# Mutating a minibinder against Theileria LSm1

The target is the U6 snRNA-associated Sm-like protein LSm1 from Theileria.

Target sequence: MSPESDLDPTPHWICSLEDELGSLIWVTLRDDTFYVGLFKSFDQFGNIVITDAVKKIILNNKRSFSDIYCGYTVIRGESISYFCAIDVILYLNLFNYESLVDRSWVNKLYNMAKVRGINYGSMKFDVVLNYIPIEEALRLEKLENESKGYTKLSIDDIIANE

Starting binder sequence: GSRSYREHTLYVWFRGRYLYARVRVAVDDDAEDEDDVEITISYYDLATGERVELTDAERAELLEKRRRFLASMAREALFRARRR

All structures and binding effects here are computed rather than measured, and may be mistaken.

## Design 1

In the model, does mutating binder tryptophan 13 to histidine tighten or loosen the complex? It loosens the modelled complex.

On the binder's first strand, Trp13 rests against target Phe45, Gly46 and Gly77. The smaller histidine may cover less surface, but this design has no reliable pose to inspect. The starting binder remains the incumbent, the best so far.

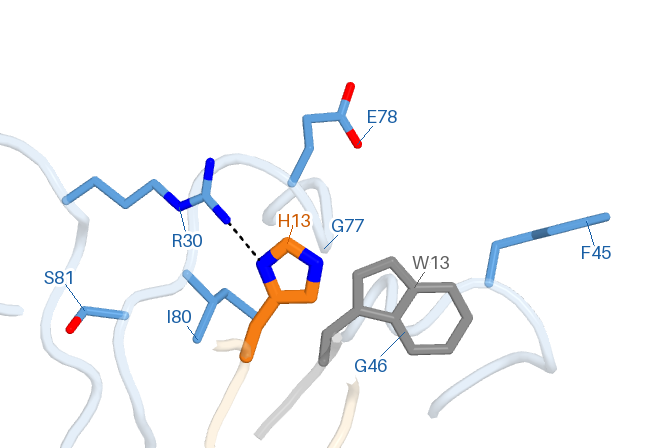
Tryptophan 13 (gray) to histidine (orange), with target residues including Phe45, Gly46 and Gly77 in blue. These views use one predicted model apiece and draw its polar contacts as dashes; the description keeps to bonds found in a majority of the models.

## Design 2

Consider binder arginine 68 to serine. Does it raise, lower or preserve binding? Predicted binding is roughly preserved.

Arg68, on the helix, touches target Gly149. That contact seems dispensable, though the serine design's placement is uncertain. The incumbent stays.

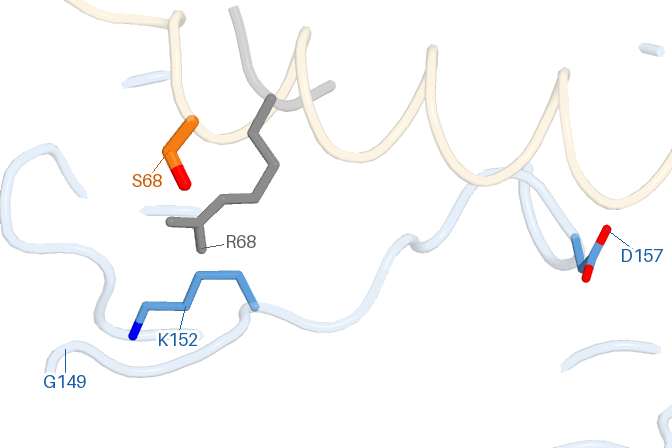
Arginine 68 to serine, beside target Gly149, Lys152 and Asp157.

## Design 3

Is binder leucine 10 to tyrosine positive, negative or null for affinity? Negative, the prediction suggests.

Leu10, on the first strand, lies against target Tyr82 and Cys84. A bulky ring may not fit there, although no dependable pose confirms this. Leucine is kept.

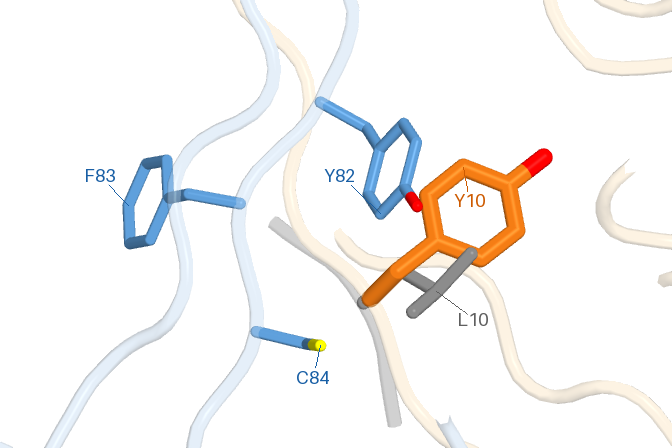
Leucine 10 to tyrosine, near target Tyr82, Phe83 and Cys84.

## Design 4

Do the binder mutations tyrosine 11 to phenylalanine, arginine 68 to glycine, phenylalanine 69 to lysine and serine 72 to phenylalanine tighten or loosen the complex? They loosen it in the model.

First-strand Tyr11 contacts target Leu17, Glu20 and Phe83, while Phe69 on the helix meets target Tyr82. Glycine can also destabilize a helix, but the new pose is unresolved and no single mutation can be blamed. None is kept.

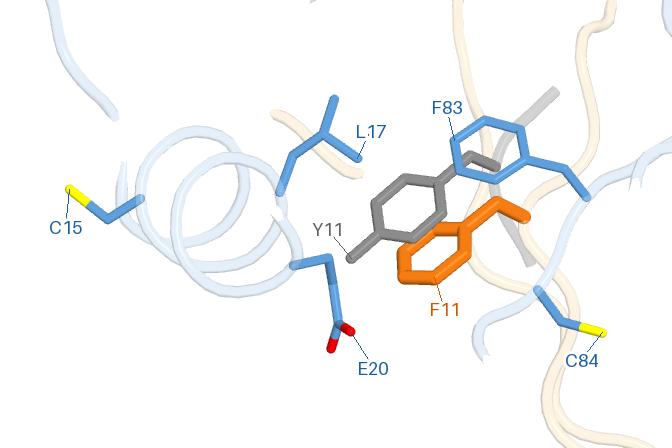
Tyrosine 11 to phenylalanine, among target Leu17, Glu20 and Phe83.

## Design 5

Consider binder lysine 65 to glutamine. Does it raise, lower or preserve binding? It raises predicted binding.

On the helix, Lys65 puts a positive charge near target Arg30. Neutral glutamine lies against that arginine and hydrogen-bonds to it, probably replacing repulsion with attraction. Binder Arg80 also gains a salt bridge to target Asp156. This becomes the incumbent.

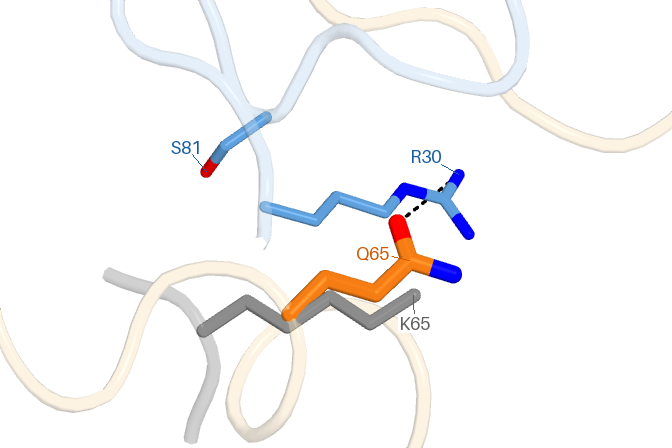
Lysine 65 to glutamine, beside target Arg30 and Ser81.

## Design 6

Are binder tyrosine 11 to phenylalanine, leucine 46 to valine, arginine 66 to methionine and phenylalanine 69 to arginine together positive, negative or null for affinity? About null, by computation.

Phe11 keeps tyrosine's packing but loses the hydrogen bond to target Glu20, and Met66 makes no lasting contact. Loop residue Val46 still meets target Leu17, and Arg69 still meets target Tyr82. The pose shifts and binder Arg75 replaces Arg6 in pairing with target Asp157, so gains may offset losses. The incumbent stands.

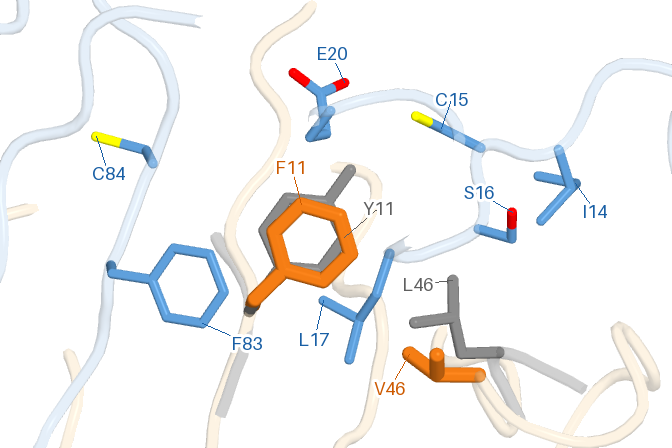
Tyrosine 11 to phenylalanine and leucine 46 to valine, around target Leu17, Glu20 and Phe83.

## Design 7

Does binder arginine 66 to glutamine tighten or loosen the complex? Neither; the modelled complex is about as tight.

This helix position loses its hydrogen bond to the backbone of target Ser81. Neighbouring Gln65 picks one up, perhaps compensating. Arginine stays.

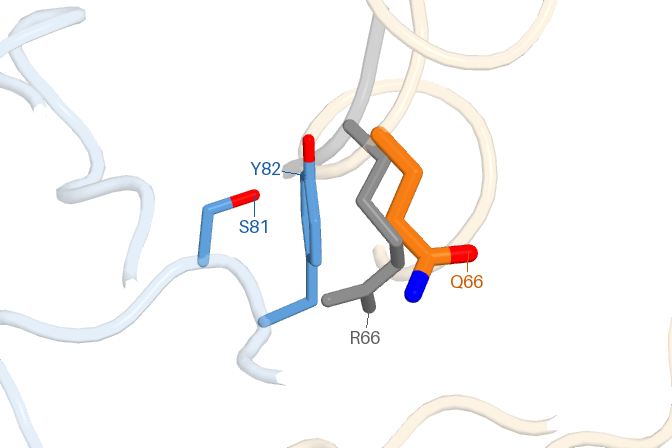
Arginine 66 to glutamine, near target Ser81 and Tyr82.

## Design 8

Consider binder glutamate 76 to isoleucine. Does it raise, lower or preserve binding? It raises binding in the model.

Glu76, on the helix, sits near the target's acidic Asp126 and Asp157. Isoleucine nestles against target Leu153 and Asp156, plausibly helping by removing repulsion and adding packing. It joins the incumbent.

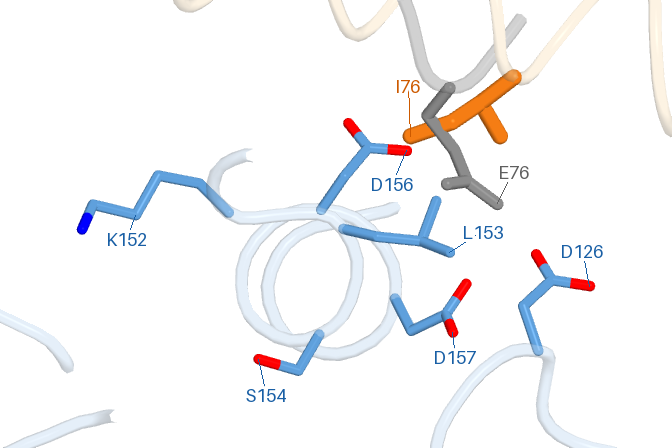
Glutamate 76 to isoleucine, among target Asp126, Leu153, Asp156 and Asp157.

## Design 9

Is binder tyrosine 11 to valine positive, negative or null for affinity? Strongly negative, by prediction.

Valine is probably too short to span target Leu17, Glu20 and Phe83 as an aromatic ring does, and no trustworthy pose emerges. Tyrosine is kept.

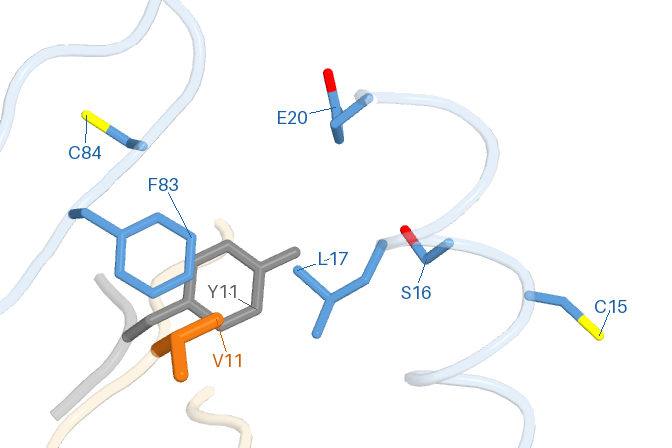
Tyrosine 11 to valine, with target Leu17, Glu20 and Phe83.

## Design 10

Does binder arginine 22 to threonine tighten or loosen the complex? It greatly loosens the modelled complex.

Arg22, on the second strand, has no persistent target contact, and the mutant cannot be placed reliably, so contacts do not explain the loss. Arginine remains.

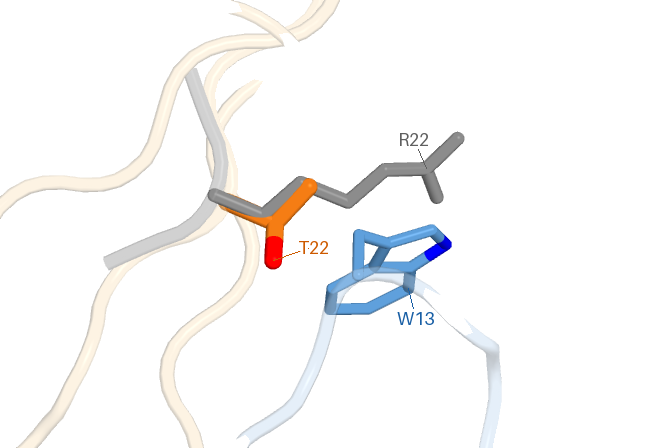
Arginine 22 to threonine near target Trp13, with the variant laid onto the earlier design's pose.

## Design 11

Consider binder threonine 9 to histidine. Does it raise, lower or preserve binding? It raises predicted binding greatly.

First-strand Thr9 only grazes target Cys84 and Asn161. Histidine rests against target Trp13 and Asn161, and its backbone hydrogen-bonds to the latter. Its flat ring likely reaches surface that threonine cannot. This is the new incumbent.

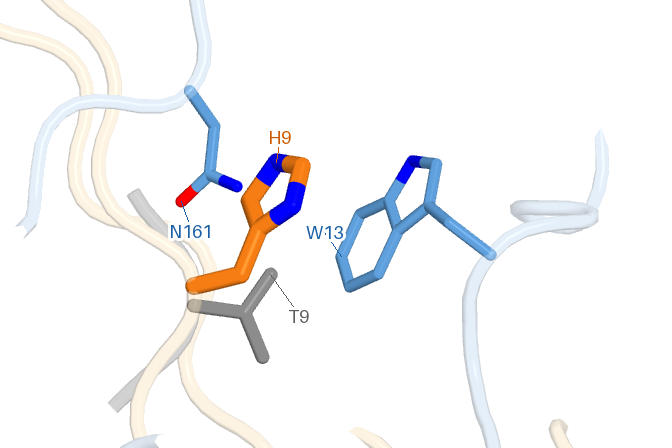
Threonine 9 to histidine, beside target Trp13 and Asn161.

## Design 12

Is binder arginine 66 to leucine positive, negative or null for affinity? Close to null, as modelled.

Leucine trades the hydrogen bond to target Ser81 for packing against Tyr82. The pose shifts: binder Gln65 gains hydrogen bonds to target Ile80 and Ser81, while binder Arg6 loses salt bridges to target Asp156 and Asp157. These exchanges appear to cancel, and the incumbent holds.

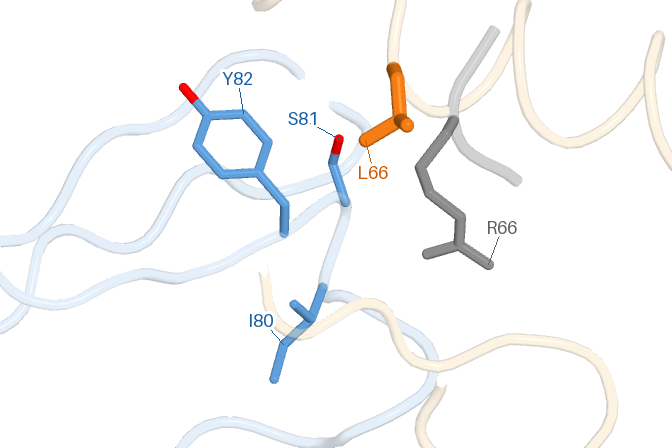
Arginine 66 to leucine, near target Ile80, Ser81 and Tyr82.

## Design 13

Do binder histidine 8 to tyrosine, histidine 9 to tyrosine, leucine 46 to glutamine and methionine 73 to lysine tighten or loosen the complex? They loosen it sharply in the model.

In a shifted pose, first-strand position 8 loses target Asp156, Ile159 and Ala160, and position 9 keeps target Trp13 but loses Asn161. Gln46 still touches target Leu17, and Lys73 on the helix finds no stable partner. Losing hold of the target's tail may matter, but no mutation is tested alone. All are dropped.

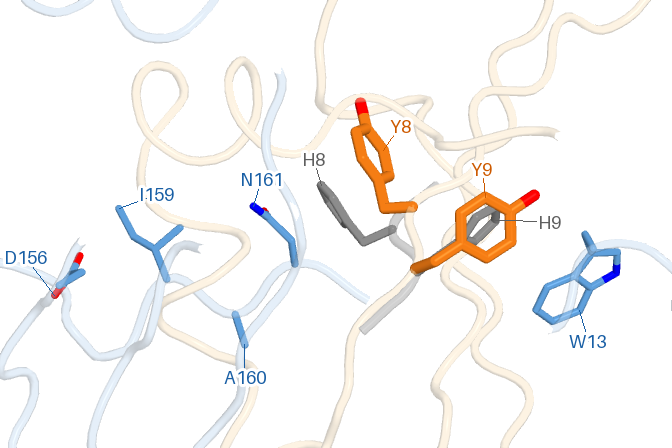
Histidines 8 and 9 to tyrosine, with target Trp13, Asp156, Ile159 and Asn161.

## Design 14

Consider binder arginine 6 to valine, tyrosine 11 to arginine, tyrosine 18 to leucine and tyrosine 44 to leucine. Do they raise, lower or preserve binding? They lower predicted binding severely.

Valine cannot form Arg6's salt bridges to the target's acidic tail. Three strands also lose rings: Tyr11 against target Leu17 and Phe83, Tyr18 against those and Gly46, and Tyr44 against target Pro11 and Ile14. Any of these could matter, and the new pose is uncertain. The incumbent stays.

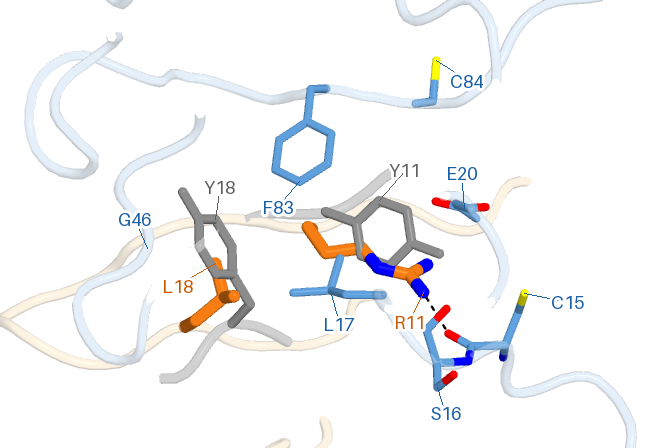
Tyrosine 11 to arginine and tyrosine 18 to leucine, around target Leu17, Glu20, Gly46 and Phe83.

## Design 15

Are binder tryptophan 13 to histidine, arginine 66 to leucine, arginine 68 to asparagine and isoleucine 76 to glutamate together positive, negative or null for affinity? Positive, the prediction suggests.

His13 leaves target Phe45 and Gly46, lies against Gly77, Glu78 and Ile80, and hydrogen-bonds to Gly77's backbone. Its own backbone bonds to target Arg30 and Ser81. Leu66 meets target Tyr82, Asn68 hydrogen-bonds to target Asp32, and Glu76 again faces like charges.

Individually, in earlier backgrounds, His13 fares worse, Leu66 is neutral and Glu76 trails isoleucine, so the gain seems to depend on context. All four enter the incumbent.

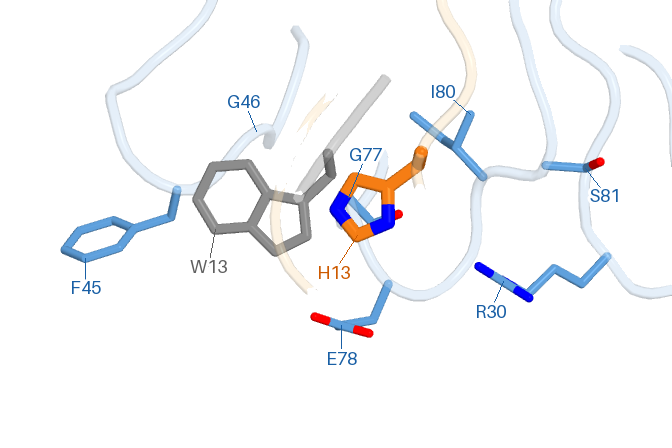
Tryptophan 13 to histidine, among target Arg30, Gly77, Glu78, Ile80 and Ser81.

## Design 16

Do binder leucine 10 to lysine, leucine 46 to phenylalanine, glutamine 65 to glutamate and arginine 83 to glutamine tighten or loosen the complex? They greatly loosen the modelled complex.

The binder adopts a different pose, with Phe46 against target Trp13, Phe45 and Gly46. Position 10 loses target Cys84, and helix position 83 loses its salt bridge to target Asp126. Glu65 does not engage target Arg30 despite their opposite charges. The causes cannot be separated, and none of the mutations is kept.

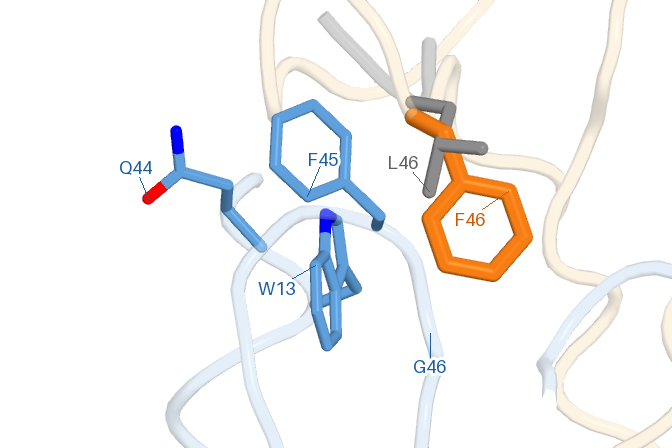
Leucine 46 to phenylalanine near target Trp13, Phe45 and Gly46, with the old binder laid onto the new pose.

## What the predictions favor

Design 15 is the best overall, with far better predicted binding than the start. It carries His9, His13, Gln65, Leu66 and Asn68.

Its sequence: GSRSYREHHLYVHFRGRYLYARVRVAVDDDAEDEDDVEITISYYDLATGERVELTDAERAELLEQLRNFLASMAREALFRARRR

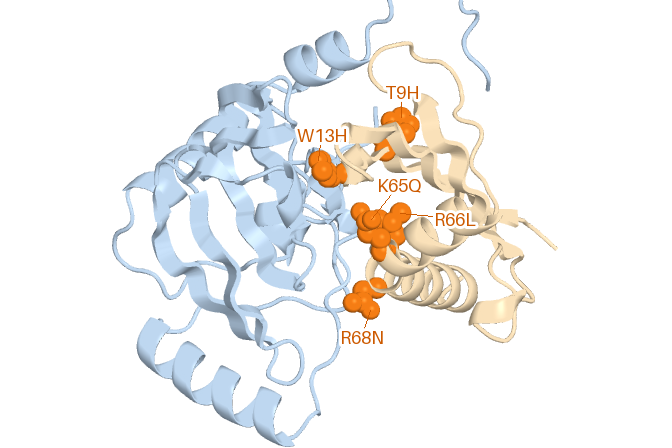
The whole final complex, with the target pale blue, the binder pale orange and side chains that differ from the start as orange spheres.

On the binder's strands, the predictions favor leucine at 10 against target Tyr82 and Cys84, and an aromatic ring at 11 across target Leu17, Glu20 and Phe83, with binder Tyr18 alongside. Histidine at 9 is strongly preferred to threonine, although its contacts do not persist in the final model. Binder Arg6 and His8 hold the target's acidic tail.

On the helix, they favor neutral, polar Gln65 beside target Arg30, while Arg80 and Arg83 pair with target aspartates. Hydrophobic Leu66 and polar Asn68 are supported as a set with strand residue His13. Isoleucine beats glutamate at 76 alone but is untested with that set.

The predictions argue against lysine at 65, tyrosine at 10, valine at 11 and threonine at 22, even though Arg22 shows no lasting contact with the target.